# Reading a Binder Interface: Helices Against the Head Decoration Protein

The target is the head decoration protein; proteins of this family stabilize the capsids of certain bacteriophages. Every structure here, and every gain, loss or neutral result, is a computational estimate rather than a measurement. Whether any of these designs really binds is unknown.

Target sequence: MEPRKMKIVDTKHSVTGPVVTKVGPNKVETKAKIYSCALILTDGTPQPPTLENVMGETERQTVVGQYIVKADEVNEEVAKSEAYKAALNRVYSYGFTVVE

Starting design, a minibinder of three helices: DKKIRKVIKLAAEYSDESNYKSKNLKFMAKQFKDDLQMYVGKLEKENSYDNAVKLVASTYYWAELLSPEFLKKLKKILD

Structure prediction before any mutation:
């Protein structure tokens, strides 16, 4: 069996929200933020050439981890770290081996 | 709530990889489907405010990532 060896070529952190929902007594104050971490992975497979594709680029797969918090409870350092951990755990759940 | 049921129906529609052409988008749609199933399962087990908020937030994130059309429809439900 050959495990898929994947290299992380980029890590993108983002924050979505606040997303406001109309549930609960304080509708406009009940907000969630989504901290996300997108890991851009490649196994070295060349992409077919296109006008938009620079020669030498490889096919990429994106794995996303998220950490959803209430907006008033945010520790941003912790939330970004948890999103990264979630993304990495998802990579492992697909049977990928991360190479340097 | 009728709003939550509308969100779940829309999310189920847009979690289908057949909506997307690129291999990477299909791969991400599969991840969204997994997350959707998890949050729907949690909401069915415990119909709580916290679980409903997480379902909506997760769906919003995936809509923003996957498709402008999905996001636009979702925003109408949430408005």
């Amino acid at each position: 069996m050959e495990p898929r060896k994947m290299k992380i070529v980029d890590t993108k952190h983002s924050v979505t929200g606040p997303v406001v929902t109309k549930v609960g007594p304080n509708k406009v104050e009940t907000k969630a933020k989504i901290y996300s971490c997108a890991l851009i992975l490649t196994d070295g497979t060349p992409q077919p050439p296109t006008l938009e594709n620079v020669m030498g680029e490889t096919e990429r797969q994106t794995v996303v981890g998220q950490y959803i918090v209430k907006a008033d409870e945010v520790n941003e350092e912790v939330a970004k770290s948890e999103a990264y951990k979630a993304a990495l755990n998802r990579v492992y759940s697909y049977g990928f081996t991360v190479v340097e | 709530d009728k709003k939550i049921r509308k969100v779940i129906k829309l999310a189920a529609e847009y979690s289908d990889e057949s909506n997307y052409k690129s291999k990477n988008l299909k791969f991400m749609a599969k991840q969204f489907k997994d997350d959707l199933q998890m949050y729907v399962g949690k909401l069915e087990k415990e119909n709580s405010y916290d679980n409903a908020v997480k379902l909506v937030a997760s769906t919003y994130y995936w809509a923003e990532l996957l498709s402008p059309e999905f996001l636009k429809k979702l925003k109408k439900i949430l408005d």

In the starting model, the binder's helices 2 and 3 carried the interface. On helix 2, F27 lay against the target's Q61, T62, V63 and Y94, N24 and Q31 hydrogen-bonded around T62 and V64, and D35 formed a salt bridge with R90. K23 paired with E59 at the edge. Helix 3 lay across the target's strands: Y60 met T16 and V19, A57 and Y61 met I34, S58 hydrogen-bonded to Q66, and W62 covered V64. Each step below tried a swap on the current lead, the best design so far, which at first was this one.

## Step 1: N24D

In silico, N24D should not alter affinity for the target. N24 sits on helix 2, where it touched Q61 and hydrogen-bonded to both the side chain and the backbone of T62. D24 kept those hydrogen bonds and also rested against T62. The two side chains are nearly the same size, and the added negative charge probably found nothing nearby to reward or punish it. The starting design remained the current lead.

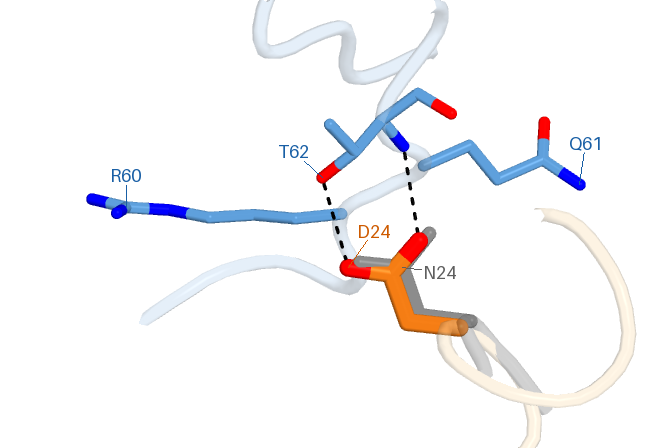
Close-up of N24D, with the old side chain in gray, the new one in orange and the target's R60, Q61 and T62 in blue. The close-ups each come from a single predicted structure, whose polar contacts are dashed; the discussion ignores those that don't recur across predictions.

## Step 2: Q31Y/Y49M

Evaluated Q31Y/Y49M. This binder was predicted to bind far more weakly than the current lead. Q31, on helix 2, had hydrogen-bonded to the backbone of T62 and V64 while lying against R90 and Y94. Y49, on helix 3, had covered V23 and G24. The model could not place either new side chain with any certainty, so the contacts cannot say which swap did the damage. One possibility is that tyrosine was too bulky for the spot Q31 had filled. The lead did not change.

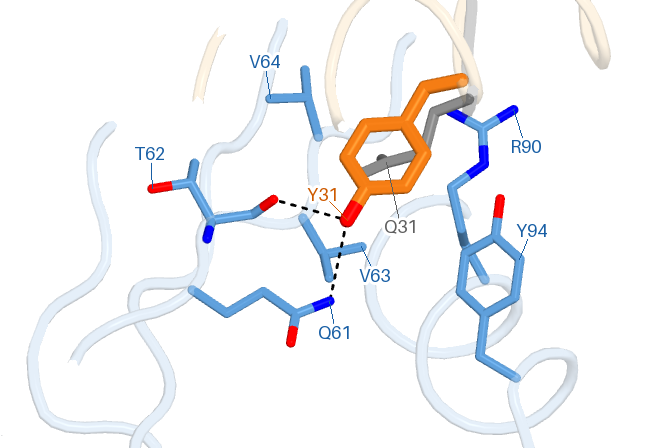
Close-up of Q31Y, with the target's Q61, T62, V63, V64, R90 and Y94.

## Step 3: W62L

The W62L variant's modelled grip on the target was looser than before. W62, on helix 3, had lain over the target's V64. L62 left V64 and only grazed Q66. Leucine is greasy too, but much smaller, so the likely cost was lost nonpolar coverage. W62 stayed in the lead.

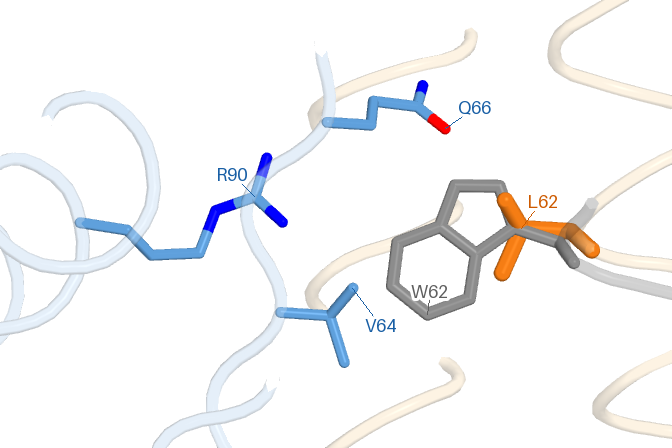
Close-up of W62L, with the target's V64, Q66 and R90.

## Step 4: V53A/E64N

Variant V53A/E64N on the binder; predicted affinity increased relative to the current lead. Both positions are on helix 3. V53 had pressed against T30, while A53 made only light contact with T21, T30 and A32. E64 had brushed T16, and N64 made no lasting contact. Nearby, Y49 moved off G24 and onto V28. The direct contacts thinned, so they do not explain the gain; a smaller residue at 53 may have let the helix settle better. The swaps came together, so neither can be credited alone. Both were carried forward in a new current lead.

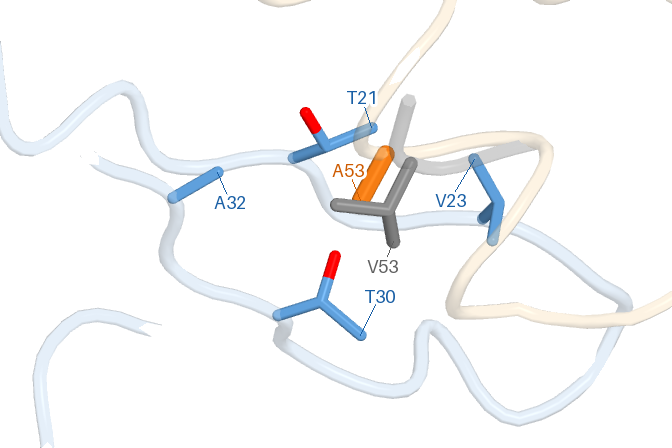
Close-up of V53A, with the target's T21, V23, T30 and A32.

## Step 5: D35L

In silico, D35L should lower affinity for the target. D35, on helix 2, had held R90 through a salt bridge. L35 still lay against R90 but could offer it no charge, and the binder's Y61 lost its contact with I34. The simplest inference is that a positively charged arginine prefers an acidic partner to a greasy one. D35 was kept.

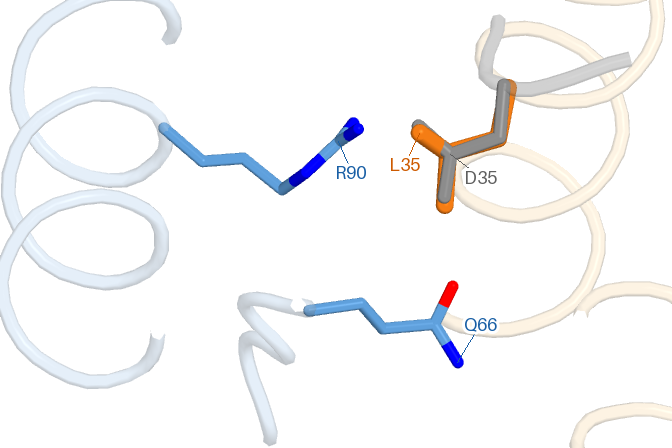
Close-up of D35L, with the target's Q66 and R90.

## Step 6: K23L/Y49K

Evaluated K23L/Y49K. This binder was predicted to bind as strongly as the current lead. K23, at the edge of helix 2, was only skimming E59 in this lead, and L23 made no steady contact. On helix 3, Y49 had covered V23 and V28; K49 kept V23 alone. D50 gained a contact with K70. Little was at stake at position 23, which may be why its loss cost nothing visible, though a pair can also hide opposing effects. The lead did not change.

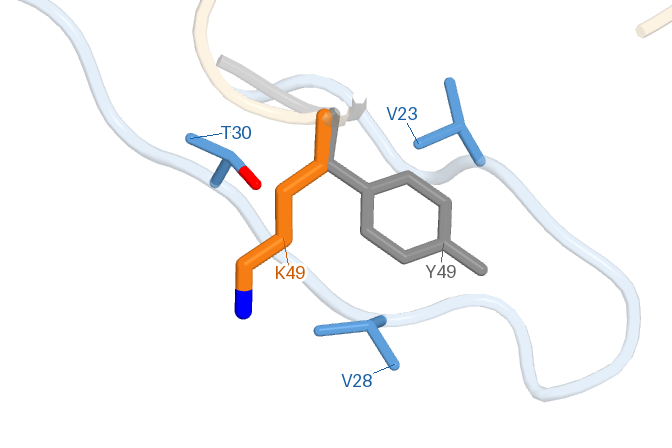
Close-up of Y49K, with the target's V23, V28 and T30.

## Step 7: F27Y/D35T

The F27Y/D35T variant's predicted grip on the target was far looser than before. Both positions are on helix 2. F27 had lain against Q61, T62, V63 and Y94, but Y27 kept only Q61. T35 replaced the salt bridge to R90 with a hydrogen bond. N24 lost its contact with Q61 and its hydrogen bond to the T62 side chain, and Y60 came away from T16. New contacts from D34 to Y94 and D50 to K70 did not make up for this. Losing the charge at 35 probably hurt, but the pair does not show how the blame divides. The lead stood.

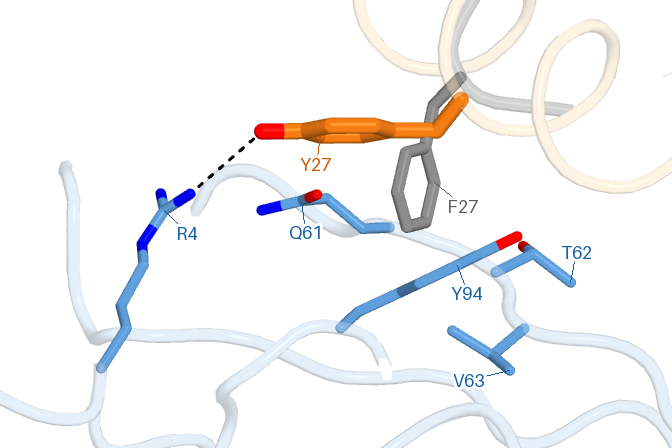
Close-up of F27Y, made alongside D35T, with the target's R4, Q61, T62, V63 and Y94.

## Step 8: K23L/D35N

Variant K23L/D35N on the binder; predicted affinity decreased relative to the current lead. L23 again made no steady contact. N35 is close to aspartate in size but carries no charge; it hydrogen-bonded to R90 and Q66. S58 lost its own hydrogen bond to Q66, and Y61 lost I34. A neutral hydrogen bond is probably a poorer match for R90 than a salt bridge, though the swaps were not tested apart here. K23 and D35 both stayed.

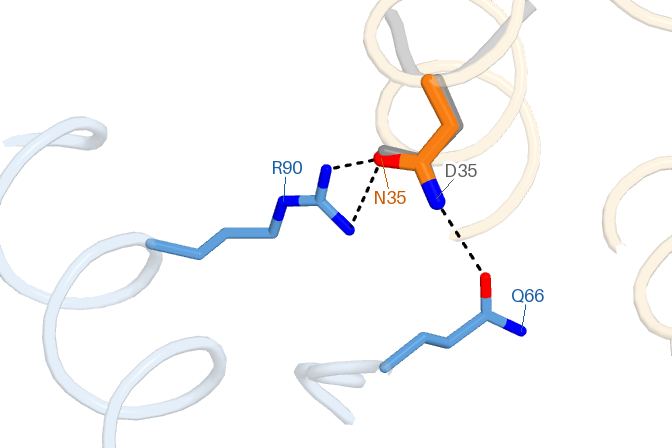
Close-up of D35N, made alongside K23L, with the target's Q66 and R90.

## Step 9: F27H

In silico, F27H should lower affinity for the target. H27 hydrogen-bonded to the backbone of T62 and stayed against Y94, but it gave up the broad contact F27 had made with Q61, T62 and V63. N24 also lost Q61, and Q31 lost Y94, while A53 gained T30. Histidine is aromatic but polar, which probably suits this mostly nonpolar spot less well. F27 was retained.

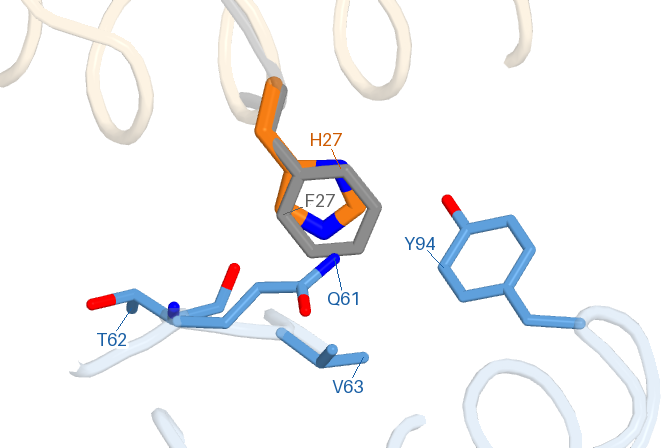
Close-up of F27H, with the target's Q61, T62, V63 and Y94.

## Step 10: F27Y/A57Q

Evaluated F27Y/A57Q. This binder was predicted to bind far more weakly than the current lead. Y27 lay against Q61, V63, Y94 and F96. On helix 3, A57 had nestled against V19, I34 and I68; Q57 lost I68, touched A32 and hydrogen-bonded to its backbone. Y61 came off I34, and D1 lost its hydrogen bond to the backbone of G24. A long polar side chain may be awkward among those nonpolar residues, but the pair alone cannot show its share. Neither swap was carried forward.

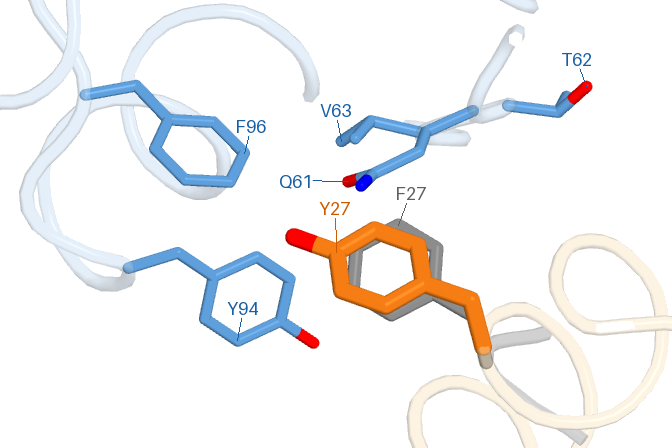
Close-up of F27Y, made alongside A57Q, with the target's Q61, T62, V63, Y94 and F96.

## Step 11: F27Y

The F27Y variant's modelled grip on the target was looser than before. This time the swap stood alone. Y27 kept every neighbor F27 had and added F96, and D34 gained a hydrogen bond to Y94; only N24's contact with Q61 was lost. Contacts therefore do not account for the decline. Tyrosine's extra hydroxyl may carry a cost in this greasy setting. The drop was smaller than in either pair containing F27Y, which suggests that D35T and A57Q each added harm. The lead kept F27.

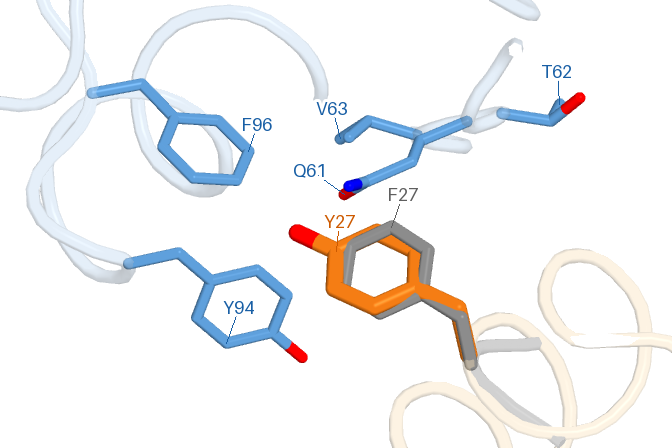
Close-up of F27Y on its own, with the target's Q61, T62, V63, Y94 and F96.

## Step 12: S58Y

Variant S58Y on the binder; predicted affinity decreased relative to the current lead. S58, on helix 3, had hydrogen-bonded to Q66. Y58 lay against Q66 and I68 instead, without that hydrogen bond. More surface was touched, yet the prediction worsened, perhaps because a large ring crowds a place that suited a small polar residue. S58 stayed.

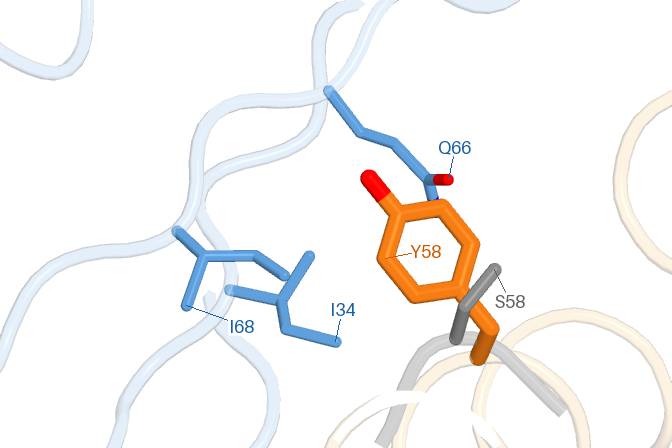
Close-up of S58Y, with the target's I34, Q66 and I68.

## Step 13: W62Y

In silico, W62Y should sharply lower affinity for the target. Y62 gave up W62's contact with V64 for a hydrogen bond to R90. Elsewhere, I4 lost V23 and Y60 lost both T16 and V19, with only a new contact between A53 and T30 in return. Like leucine in step 3, tyrosine is smaller than tryptophan and left V64 uncovered, a plausible shared reason for both declines. W62 remained.

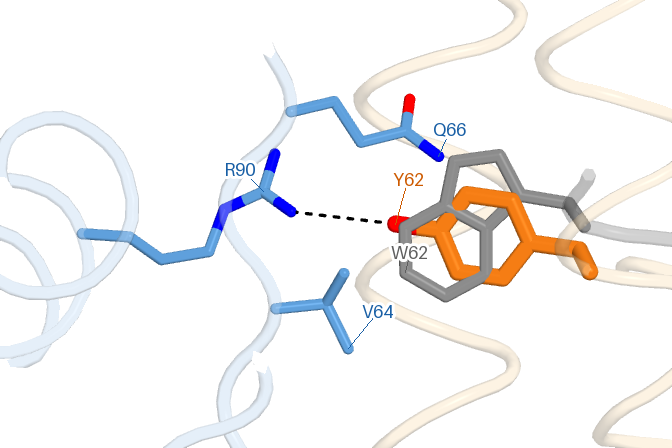
Close-up of W62Y, with the target's V64, Q66 and R90.

## Step 14: K23R

Evaluated K23R. This binder was predicted to bind as strongly as the current lead. R23 formed a salt bridge with E59, which K23 had only skimmed, but it also brought its positive charge close to the target's R4. The attraction and the repulsion may roughly have cancelled. The lead was unchanged.

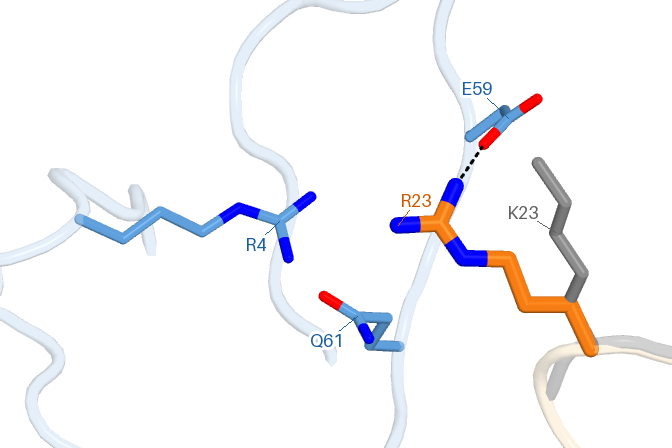
Close-up of K23R, with the target's R4, E59 and Q61.

## Step 15: K3M

The K3M variant's predicted grip on the target was tighter than before. K3 sits on helix 1 and had hydrogen-bonded to the backbone of K22. M3 gave that up for light contact with T21, K22 and V23. Removing a positive charge beside the target's own lysine may have been worth more than the hydrogen bond. K3M joined V53A and E64N in a new current lead.

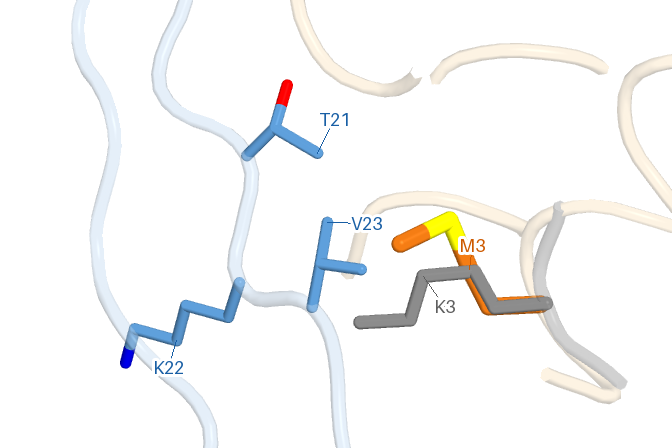
Close-up of K3M, with the target's T21, K22 and V23.

## Step 16: D35Y

Variant D35Y on the binder; predicted affinity fell far below that of the current lead. Y35 looked busy: it lay against Q66 and R90 and hydrogen-bonded to R90 and to the backbone of V64. The neighboring D34 even formed its own salt bridge with R90. But Q31 lost Y94, and D1 lost the backbone of G24. Since a charge still reached R90, the likelier trouble was a bulky ring in a place that had suited a compact acid. D35 was kept.

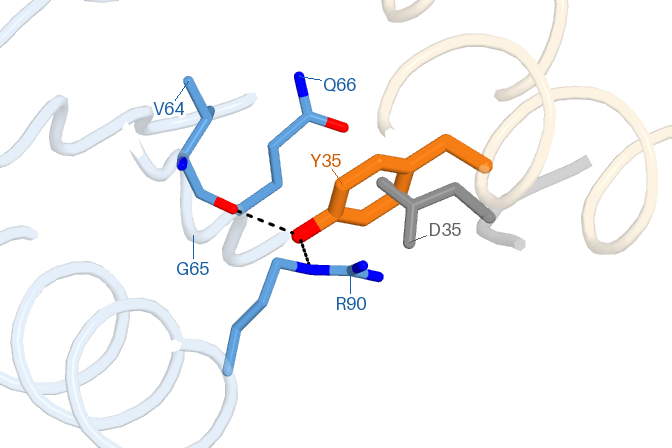
Close-up of D35Y, with the target's V64, G65, Q66 and R90.

## Step 17: L65Q

In silico, L65Q should not alter affinity for the target. L65, late in helix 3, was only grazing V64, and Q65 made no steady contact. With so little touching the target beforehand, there was probably little to lose. L65 stayed in the lead.

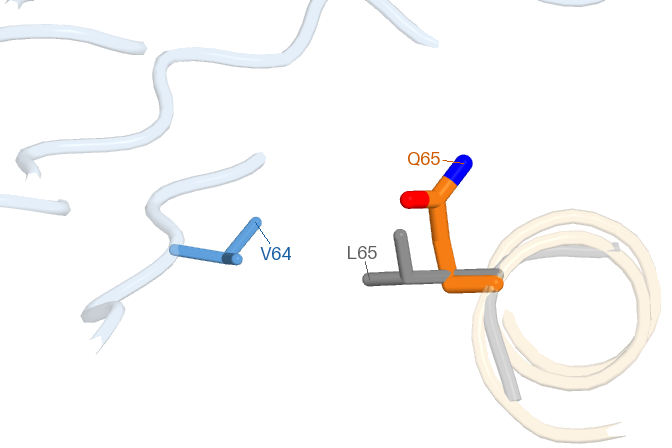
Close-up of L65Q, with the target's V64.

## Step 18: Q31M/Y49M

Evaluated Q31M/Y49M. This binder was predicted to bind as strongly as the current lead. M31 lost Q31's hydrogen bonds to the backbone of T62 and V64, but lay against V63, V64, R90 and Y94, and its own backbone hydrogen-bonded to R90. M49 held V23 and V28 just as Y49 had. K30 gained Y94, while N24 lost its contacts with Q61 and T62. Methionine's flexible, greasy chain may have offset the lost polar contacts. Because Y49M was tolerated here, Q31Y looks the likelier culprit in step 2, although the two leads differed. Neither swap was adopted.

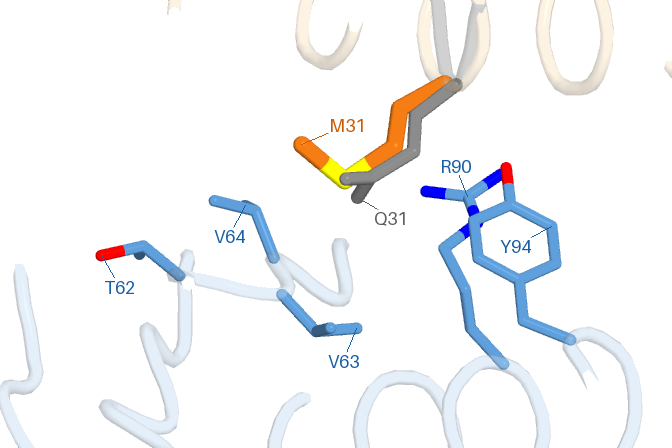
Close-up of Q31M, with the target's T62, V63, V64, R90 and Y94.

## Step 19: Y61A

The Y61A variant's modelled grip on the target was tighter than before. Y61, on helix 3, had spread over I34, S36, V64 and Q66. A61 kept I34 and reached T16. Its neighbors filled in: W62 gained Q66 and L65 settled against V64, though Q31 lost Y94. Removing the bulky ring may have let the rest of the helix sit closer. Y61A was carried forward.

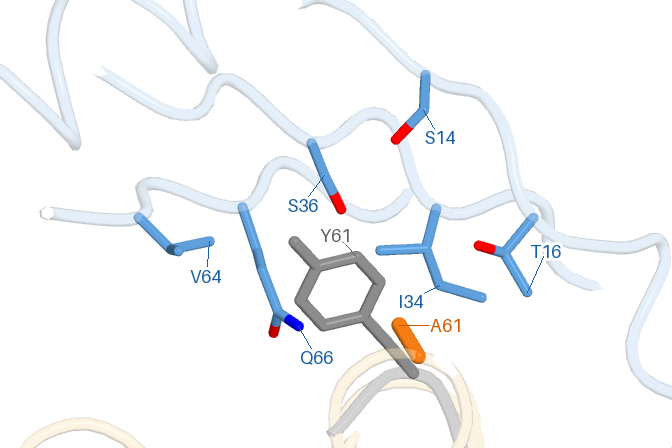
Close-up of Y61A, with the target's S14, T16, I34, S36, V64 and Q66.

## The Finished Design

The best design overall was the one reached at step 19, carrying K3M, V53A, E64N and Y61A. It was predicted to bind far more strongly than the starting design, and its modelled interface was confident.

Final design: DKMIRKVIKLAAEYSDESNYKSKNLKFMAKQFKDDLQMYVGKLEKENSYDNAAKLVASTYAWANLLSPEFLKKLKKILD

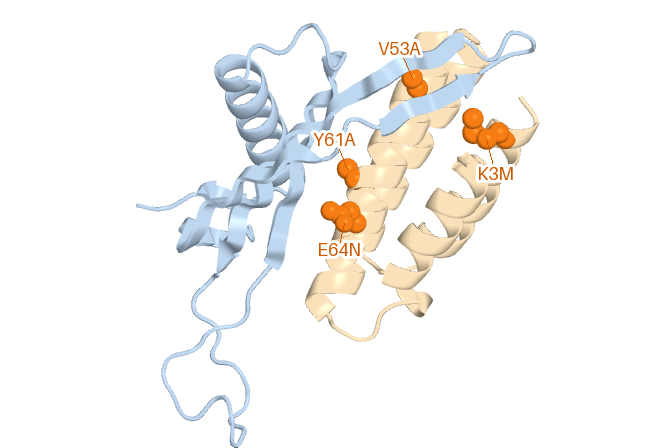
The whole final complex, with the target in pale blue, the binder in pale orange and the side chains that differ from the start as orange spheres.

## What This Target Wants from a Binder

The predictions favor a few firm anchors. Opposite the target's R90, position 35 wants a compact acid: leucine and tyrosine did worse alone, and threonine and asparagine did worse in pairs. Against Q61, T62, V63 and Y94, position 27 wants phenylalanine, since even tyrosine, which kept all its contacts, was predicted to be weaker. Over V64, position 62 wants the full breadth of tryptophan.

Where helix 3 lies close to the strands, the predictions favor small residues. Serine suited position 58 beside Q66 better than tyrosine did, and alanine beat tyrosine at 61. Alanine also looks right at 57 and 53, but with less certainty, because those positions were changed only in pairs. On helix 1, near K22, methionine was favored over lysine.

Other positions looked forgiving. N24 accepted aspartate, K23 accepted arginine, and L65 accepted glutamine, all without a predicted change. Positions 31 and 49 tolerated methionine together, while tyrosine at 31 remains suspect.

What to avoid follows from this: uncharged or bulky replacements facing R90, added polarity at position 27, smaller side chains over V64, and large rings at positions 58 and 61. The broader lesson is that more contacts did not reliably mean a better prediction. F27Y, S58Y and D35Y all gained contacts and were predicted to be worse, while Y61A gave some up and was predicted to be better.